The target is an SCP domain-containing protein from Aspergillus.

Target sequence: MGRDTIPDDLRNHSASSLEWDASLEASAQTLAARCVYQHDTTINGGGYGQNIGYGVSSEKIGEMITNLMYNNEMGYFEALYGEANPSMDNFDAWGHFSQIVWKGTTHVGCATVTCNSLGNVDSSVAVPFTVCNYSPAGNYAGEYADNVLRPLGQAMYVVS

Starting minibinder sequence: MIVDIRVDDKGVVIVDITHYDEDGNIIPNHDTNFRIRPEPGQNVTFRLEDGESVRIVFRDGVWYVYRIDDDEETLLTELPNPGDSERIVVR

This is the structural model for those sequences.
């Protein structure tokens, strides 16, 4: 049930809505099922971008993407619009956001697995681990001015 | 902070950055990656948590990874082939 994971209005940075891709979802499921909190963009031939997160249940993936990755990060990119090569010093503060809004990205697929133990995370309780894959990959150095555009002048809708 | 730098099967560099809190636990939802195309003139610099920097350069068909400390640049490795990688651990 990943088709409703990325609300269309998060792409109001002049990008088209993302289409769901079952292959990206299958690769996300494979990684999530390993239950190790770690990027792996090599599965099924690789070449896609990736955002990962944990601690949000599968039915709330849209809230994770909207709040944790988009709303919380958007402000950190405010001074960087128009720069092809923005400083990467704080990439971790905006790198999920930039992938979500990447103009060249057209497809997404996500999966969540509840892990009894999530490697690289010190948790004594089961945690959901979410992987989202994006194609074509975003976050290419030198390409930010063309791919991360200012919002089109409307307030963003929040999925809750 | 752990920085993993690898070259994929198309010659693209992928930089994965992972952050840890003061207790050594991964900081949730604060990791992602960026990519660099294997094109002439690529030169990307980013700062590490210890105040030093990493510079990744594509030159003459080969990726080079430098560490920069107080304007002193040291070559850490060359990454000439797909599958090559470098890991930087900042404590």
């Amino acid at each position: 049930m990943g088709r409703d994971t990325i609300p269309d209005d998060l792409r109001n940075h002049s990008a088209s809505s993302l289409e769901w891709d079952a292959s990206l979802e299958a690769s996300a499921q494979t990684l999530a099922a390993r239950c190790v909190y770690q990027h792996d963009t090599t599965i099924n031939g690789g070449g896609y971008g990736q955002n990962i997160g944990y601690g949000v249940s599968s039915e709330k993936i849209g809230e994770m993407i909207t709040n944790l990755m988009y709303n919380n990060e958007m402000g950190y990119f405010e001074a960087l619009y128009g720069e092809a090569n923005p400083s990467m010093d704080n990439f971790d503060a905006w790198g999920h956001f930039s992938q979500i809004v990447w103009k060249g990205t057209t497809h997404v697929g996500c999966a969540t697995v509840t892990c009894n133990s999530l490697g690289n995370v010190d948790s004594s309780v089961a945690v959901p681990f979410t992987v989202c894959n994006y194609s074509p990959a975003g976050n290419y150095a030198g390409e930010y001015a063309d791919n991360v555009l200012r919002p089109l002048g409307q307030a963003m809708y929040v999925v809750s | 902070m752990i920085v993993d730098i690898r070259v994929d099967d198309k010659g693209v560099v992928i930089v994965d950055i992972t952050h840890y809190d003061e207790d050594g636990n991964i900081i949730p939802n604060h990791d992602t990656n960026f990519r660099i195309r294997p094109e002439p003139g690529q030169n990307v610099t980013f700062r590490l948590e210890d105040g030093e920097s990493v510079r990744i350069v594509f030159r003459d068909g080969v990726w080079y990874v430098y560490r920069i400390d107080d304007d002193e640049e040291t070559l850490l490795t060359e990454l000439p082939n797909p599958g090559d990688s470098e890991r930087i651990v900042v404590r």

All structures and binding effects described here are predicted by computation, not measured in a laboratory.

## Mutant 1

Does the binder tolerate changing asparagine 29 to aspartate, arginine 35 to methionine and arginine 47 to glutamine without loss of affinity? No, predicted affinity falls, and the starting design remains the incumbent, the best so far.

Loop position 29 loses its hydrogen bonds with target Tyr37 and Tyr54. Met35 keeps its strand's backbone pairing with target Asn139 and Ala141, but drops the hydrogen bond to the target's Tyr48 backbone. Neutral Gln47 cannot maintain the salt bridge with target Asp89. Any of these losses could contribute.

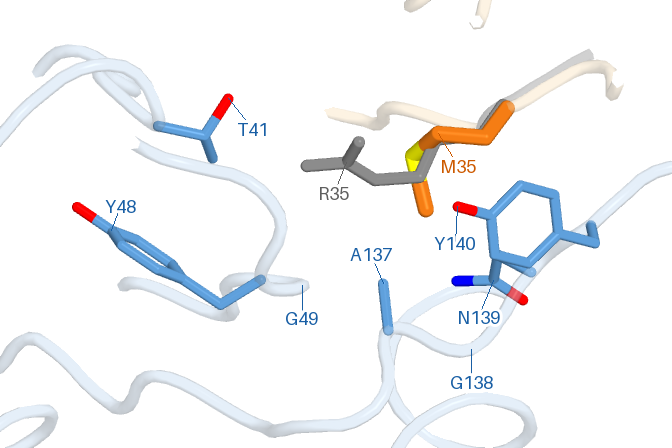
Arginine 35 to methionine near target Tyr48, Asn139 and Tyr140, with the old side chain gray, the new one orange and target residues blue. Throughout, dashed lines are the polar contacts of just the one model drawn; the text goes by what most predictions agree on, which may be fewer bonds.

## Mutant 2

With arginine 37 to isoleucine and arginine 47 to histidine, is the binder a weaker or stronger partner? Weaker, the prediction suggests.

Ile37, in a loop, still lies against target Tyr140, and His47 against target Asp89, but the salt bridges to target Glu143 and Asp89 disappear. These acidic sites probably prefer long, positively charged partners.

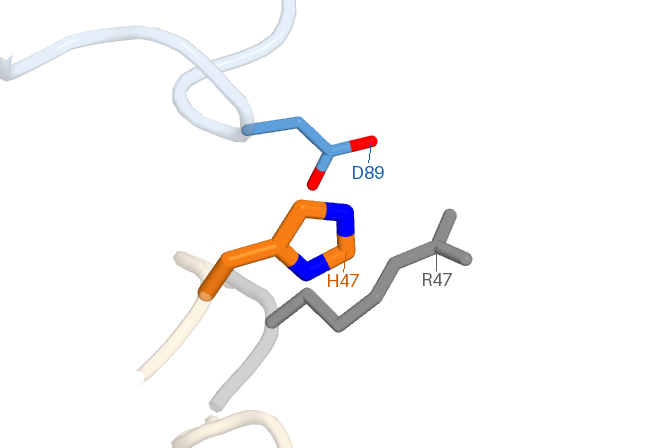
Arginine 47 to histidine beside target Asp89.

## Mutant 3

Does changing phenylalanine 34 to leucine and threonine 45 to valine cost any binding? No, predicted binding holds about level, and the incumbent stays.

Strand residue Leu34 keeps the hydrophobic contact with target Met88 and Phe91 while losing touch with target Asn139, so an aromatic ring seems unnecessary. Position 45 only grazes target Met88 either way.

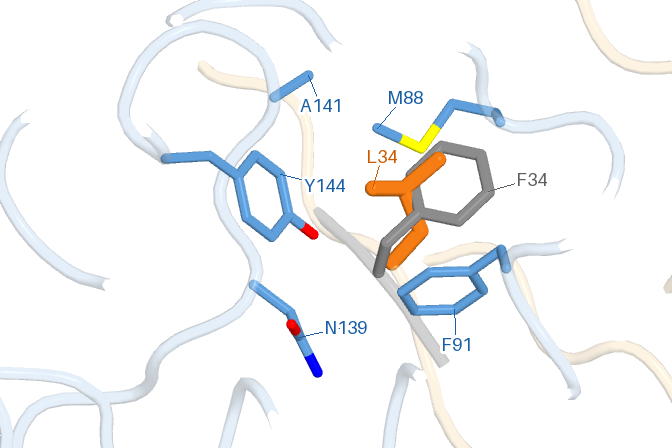
Phenylalanine 34 to leucine near target Met88, Phe91 and Asn139.

## Mutant 4

How do aspartate 31 to glutamate, asparagine 33 to arginine and phenylalanine 34 to aspartate affect binding? Most likely negatively, with a large predicted loss.

The longer Glu31 keeps a hydrogen bond to target Tyr37 but loses those to target His39 and His96. Arg33 reaches target His39 and Thr41 while giving up its backbone bond to target Asn139. Asp34 bonds to target Tyr144, but leaves target Phe91 and puts a charge beside a greasy patch. The blame cannot be divided among them.

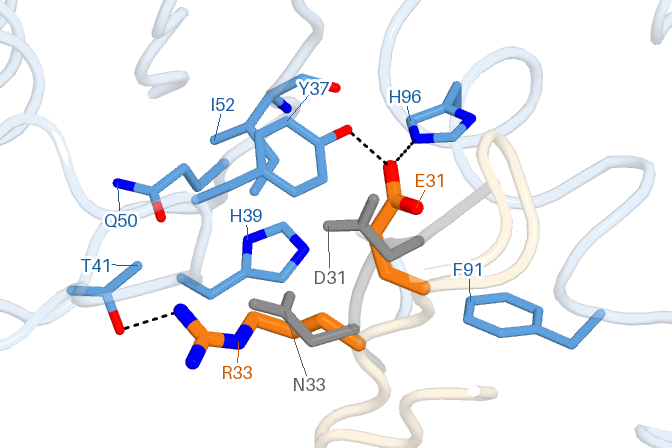
Aspartate 31 to glutamate and asparagine 33 to arginine near target Tyr37, His39, Thr41 and His96.

## Mutant 5

Are arginine 6 to glutamate, asparagine 25 to glutamine and asparagine 29 to glycine tolerated? Yes, with predicted affinity about unchanged, so the incumbent stays.

Glu6 loses the hydrogen bond to target Thr41, and Gly29 those to target Tyr37 and Tyr54. Gln25 settles against target Asp122 and bonds to its backbone. Either this gain offsets the losses or those bonds matter little.

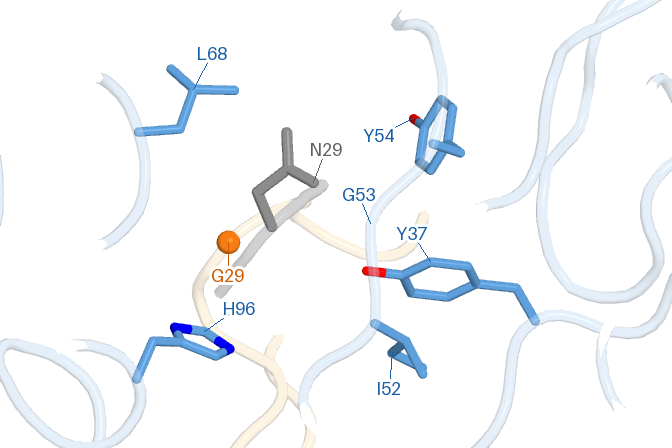
Asparagine 29 to glycine near target Tyr37, Tyr54 and His96.

## Mutant 6

Do asparagine 29 to leucine and arginine 35 to methionine make a weaker or stronger partner? Apparently neither, in the prediction, and the incumbent stands.

Leu29 rests against target Tyr54 and pairs with its backbone, while binder Ile26 and Pro28 lose their packing. Met35 preserves the backbone pairing and the contact with target Ala137 and Tyr140. Its tolerance here suggests that mutant 1 suffers more from its other replacements.

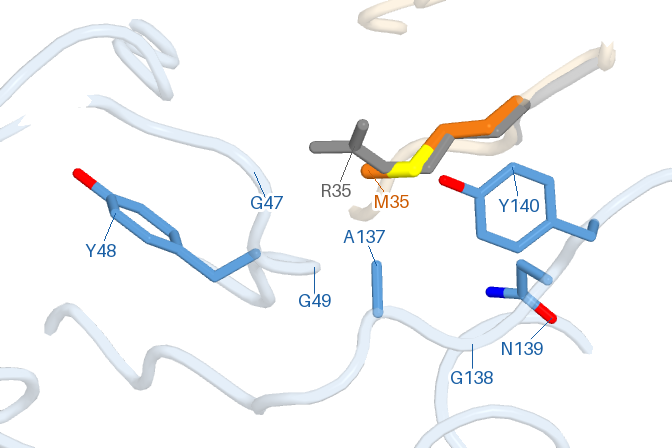
Arginine 35 to methionine near target Ala137, Asn139 and Tyr140.

## Mutant 7

Do phenylalanine 46 to asparagine and arginine 87 to asparagine cost anything in binding? No clear cost or gain is predicted, and neither replacement is kept.

Strand residue Phe46 leans on target Met88, whereas the smaller Asn46 only brushes it, so that packing seems dispensable. Position 87 makes no lasting target contact in either form.

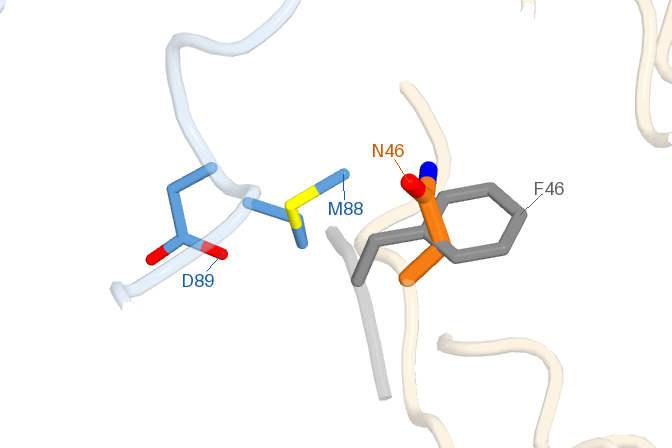
Phenylalanine 46 to asparagine near target Met88 and Asp89.

## Mutant 8

What is the impact of aspartate 31 to methionine, phenylalanine 34 to valine and arginine 37 to isoleucine? Strongly negative, according to the prediction.

Met31 fits against target Tyr37, His39 and Ile52, but lacks aspartate's side-chain hydrogen bonds. The short Val34 touches only target Phe91, and Ile37 again forfeits the salt bridge to target Glu143. The polar losses are plausible causes, though no replacement is isolated.

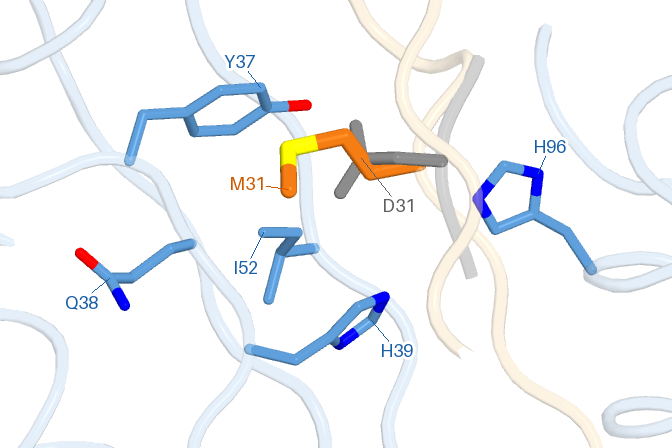
Aspartate 31 to methionine among target Tyr37, His39, Ile52 and His96.

## Mutant 9

Can the binder take phenylalanine 34 to leucine and arginine 35 to alanine without losing affinity? No, it is predicted to lose affinity.

Leu34 still covers target Met88 and Phe91, and is tolerated in mutant 3, so suspicion falls on Ala35. It keeps the backbone pairing but no longer reaches target Ala137 or Tyr48. Since methionine can serve here, length may matter more than charge.

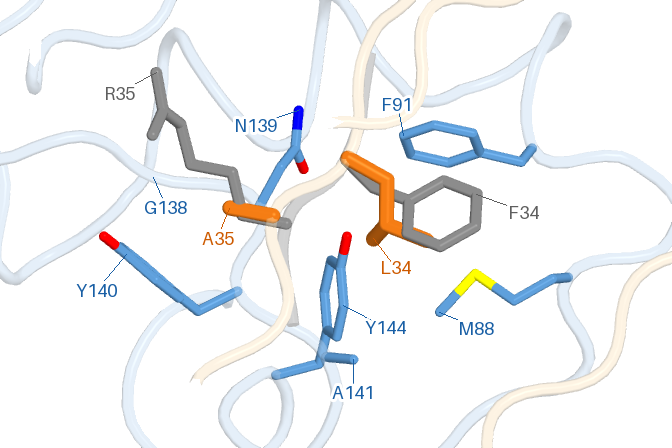
Arginine 35 to alanine and phenylalanine 34 to leucine near target Met88, Phe91 and Tyr140.

## Mutant 10

Is a mutant with isoleucine 14 to valine, histidine 30 to lysine and phenylalanine 46 to lysine a weaker or stronger partner? Stronger, the prediction indicates, and it becomes the incumbent with all three replacements.

Lys46 still lies along target Met88, and adds a hydrogen bond to the target's Asp89 backbone and a salt bridge with target Asp92. Lysine suits this spot, offering a greasy stem and a positive tip. Positions 14 and 30 hardly touch the target before or after, making Lys46 the likeliest contributor, though it is not tested alone.

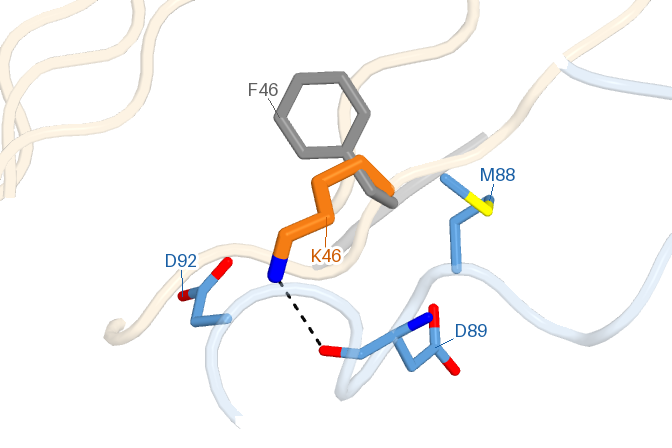
Phenylalanine 46 to lysine beside target Met88, Asp89 and Asp92.

## Mutant 11

Is there a binding cost to changing isoleucine 26 to tyrosine and phenylalanine 34 to alanine? No, computed binding stays near the new incumbent's, and neither replacement is kept.

Loop residue Tyr26 retains the contacts with target Tyr37 and Asn120, and adds a backbone hydrogen bond to target Tyr54. Ala34 touches only target Phe91. Either the loop compensates or position 34 needs little bulk.

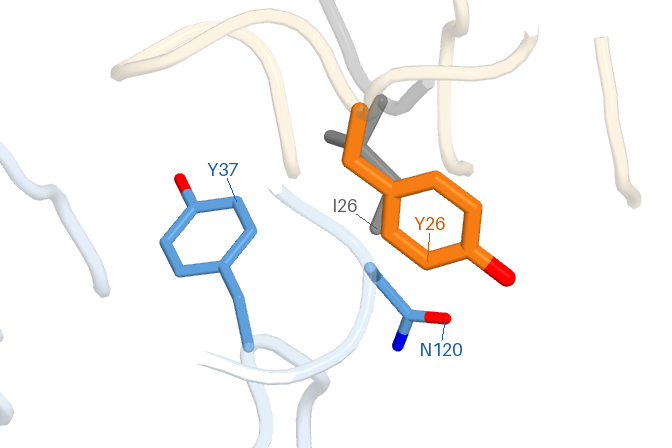
Isoleucine 26 to tyrosine beside target Tyr37 and Asn120.

## Mutant 12

How would you describe the effect of threonine 32 to leucine and arginine 35 to proline on binding? Most likely negative, going by the prediction.

Leu32 meets the same target helix residues as threonine: Phe91, Asp92, Gly95 and His96. Pro35, lacking a backbone amide hydrogen, loses the pairing with target Asn139, along with arginine's bonds to target Thr41 and Tyr48. That disruption is the more probable cause.

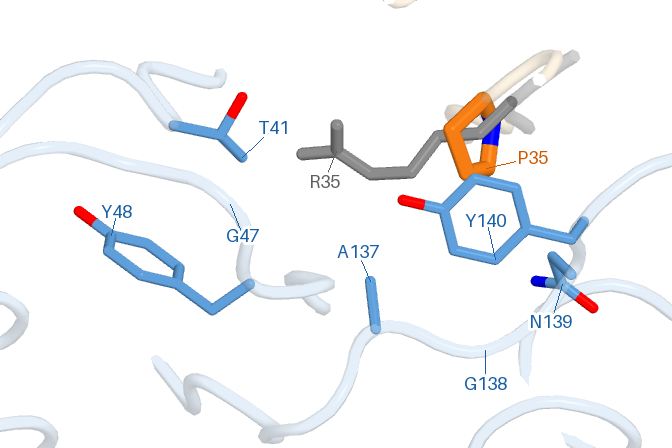
Arginine 35 to proline near target Thr41, Tyr48, Asn139 and Tyr140.

## Mutant 13

Are isoleucine 26 to proline and asparagine 33 to glutamine tolerated without loss of affinity? Yes, and predicted affinity even improves, so both pass into a new incumbent.

Pro26 extends the loop's packing from target Tyr37 and Asn120 to Val121, and trades a backbone bond with Asn120 for one to target Tyr54. Its ring may also steady the loop. The longer Gln33 swaps a bond to the target's Gln50 backbone for one to Thr41, rests on target His39 and keeps its backbone bond to target Asn139. Either or both may explain the gain.

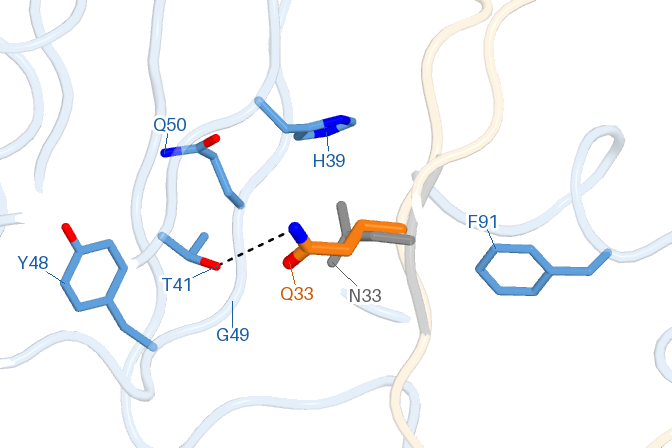
Asparagine 33 to glutamine near target His39, Thr41 and Gln50.

## Mutant 14

Do lysine 10 to arginine and phenylalanine 34 to methionine give a weaker or stronger partner? Neither, it appears from the prediction, so the incumbent stays.

Loop residue Arg10 reaches the backbone of target Gly45, where lysine has no lasting contact. Met34, like leucine, covers target Met88 and Phe91 but misses Asn139. A flexible hydrophobic chain seems an adequate substitute for the ring.

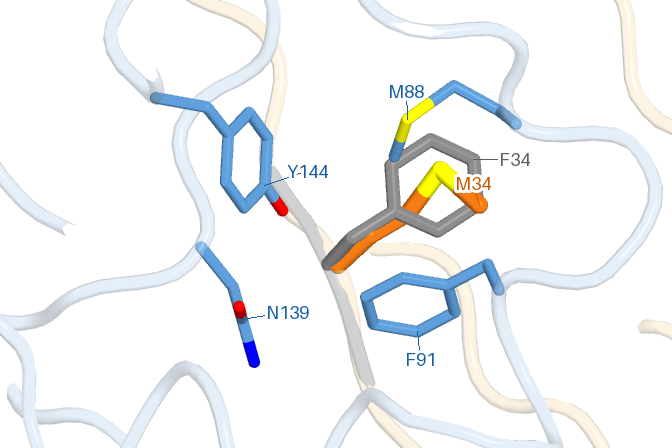
Phenylalanine 34 to methionine near target Met88, Phe91 and Asn139.

## Mutant 15

Do asparagine 29 to leucine, threonine 32 to histidine and arginine 59 to glutamate cost any binding? No, modelled binding holds without improving, and the incumbent stays.

The incumbent's Asn29 lies against target Met64 and Leu68, while Leu29 meets target Leu68, Met69 and His96. His32 adds hydrogen bonds to target His96 and the Asp92 backbone. Position 59 stays clear of the target. The contacts do not explain why the new bonds bring no gain.

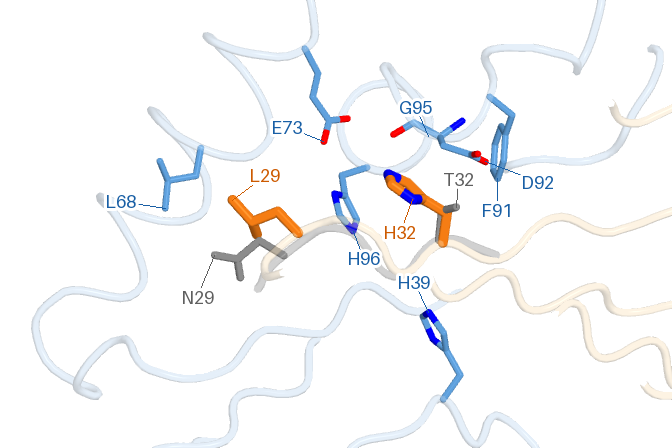
Threonine 32 to histidine and asparagine 29 to leucine near target Leu68, Asp92 and His96.

## Mutant 16

What do asparagine 29 to aspartate and arginine 37 to tyrosine do to binding? Most likely they harm it, as the predicted loss is large.

Asp29 gains a backbone bond to target His96, but leaves target Met64 and places a charge against hydrophobic target Leu68. Tyr37 on the binder still touches target Tyr140 and Glu143, yet cannot form the salt bridge. Both changes resemble ones in earlier weakened mutants, so both are suspect.

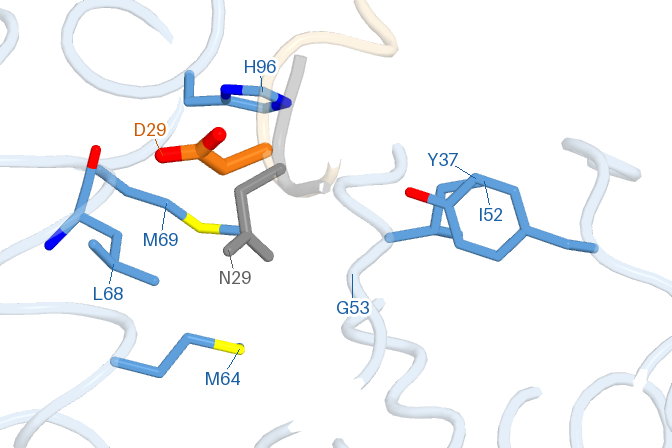
Asparagine 29 to aspartate near target Met64, Leu68 and His96.

## Mutant 17

Does affinity survive changing aspartate 16 to alanine and arginine 47 to phenylalanine? No, some predicted affinity is lost.

Strand residue Ala16 largely withdraws from target His39. Phe47 keeps the packing and backbone bond with target Asp89, but not the salt bridge. Mutants 1 and 2 also lose that bridge and fare worse, which suggests the charge matters.

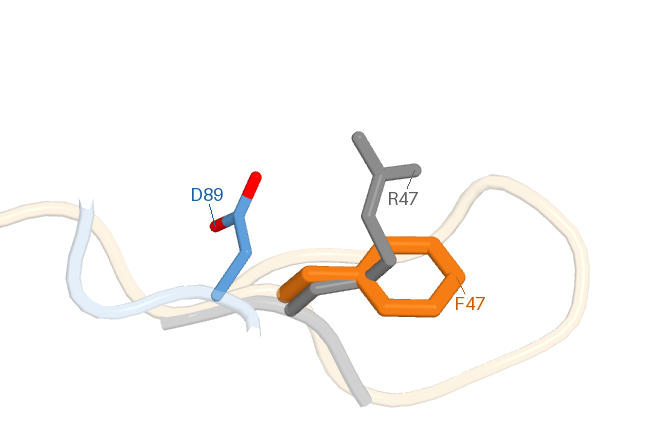
Arginine 47 to phenylalanine beside target Asp89.

## Mutant 18

With aspartate 31 to serine and phenylalanine 34 to methionine, is the binder weaker or stronger? Apparently neither, in the prediction, and the incumbent remains.

Ser31 keeps the hydrogen bond to target Tyr37 and the contact with target Ile52, while its backbone bonds to target His39 and His96. Met34 behaves as before. Set beside glutamate and methionine at 31, serine suggests that being small and polar matters more there than being charged.

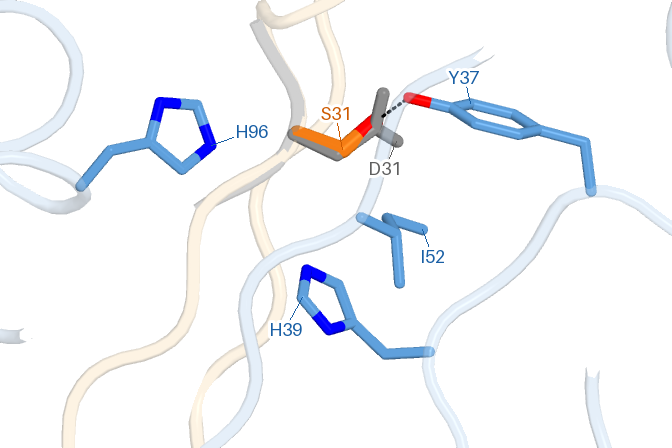
Aspartate 31 to serine among target Tyr37, His39, Ile52 and His96.

## What does this target want from a binder?

The best design overall is mutant 13, predicted to bind better than the start through a confidently modelled interface. It carries isoleucine 14 to valine, isoleucine 26 to proline, histidine 30 to lysine, asparagine 33 to glutamine and phenylalanine 46 to lysine.

Final sequence: MIVDIRVDDKGVVVVDITHYDEDGNPIPNKDTQFRIRPEPGQNVTKRLEDGESVRIVFRDGVWYVYRIDDDEETLLTELPNPGDSERIVVR

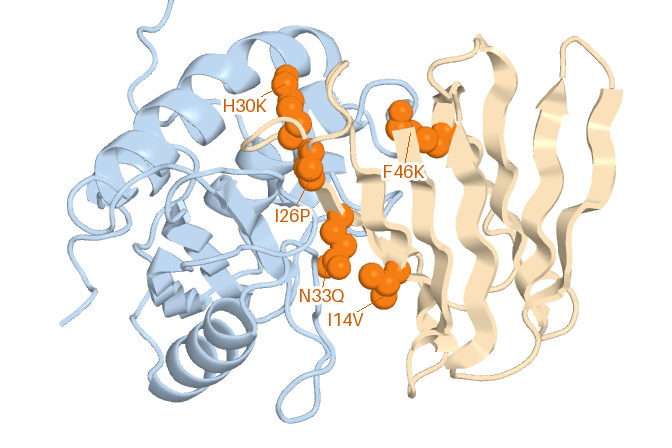
The whole final complex, with the target pale blue, the binder pale orange and side chains that differ from the start as orange spheres.

The predictions favor positive binder residues facing the target's acids: Arg37 at Glu143, Lys46 at Asp92 and Arg47 at Asp89. Every mutant lacking either arginine fares worse, although always with other replacements present.

Along the central binder strand, they favor a long side chain at 35 with a backbone free to pair with target Asn139 and Ala141. They also favor a hydrophobic residue at 34 against target Phe91, where size is flexible. In the preceding loop, position 31 is best kept small and polar, able to bond with target Tyr37. Pro26 and Gln33 are favored as a pair, reaching target Val121 and Thr41 respectively.

The predictions argue against alanine or proline at 35, long side chains at 31, and aspartate at 29 or 34 beside hydrophobic target residues, though each of these is seen only in combination.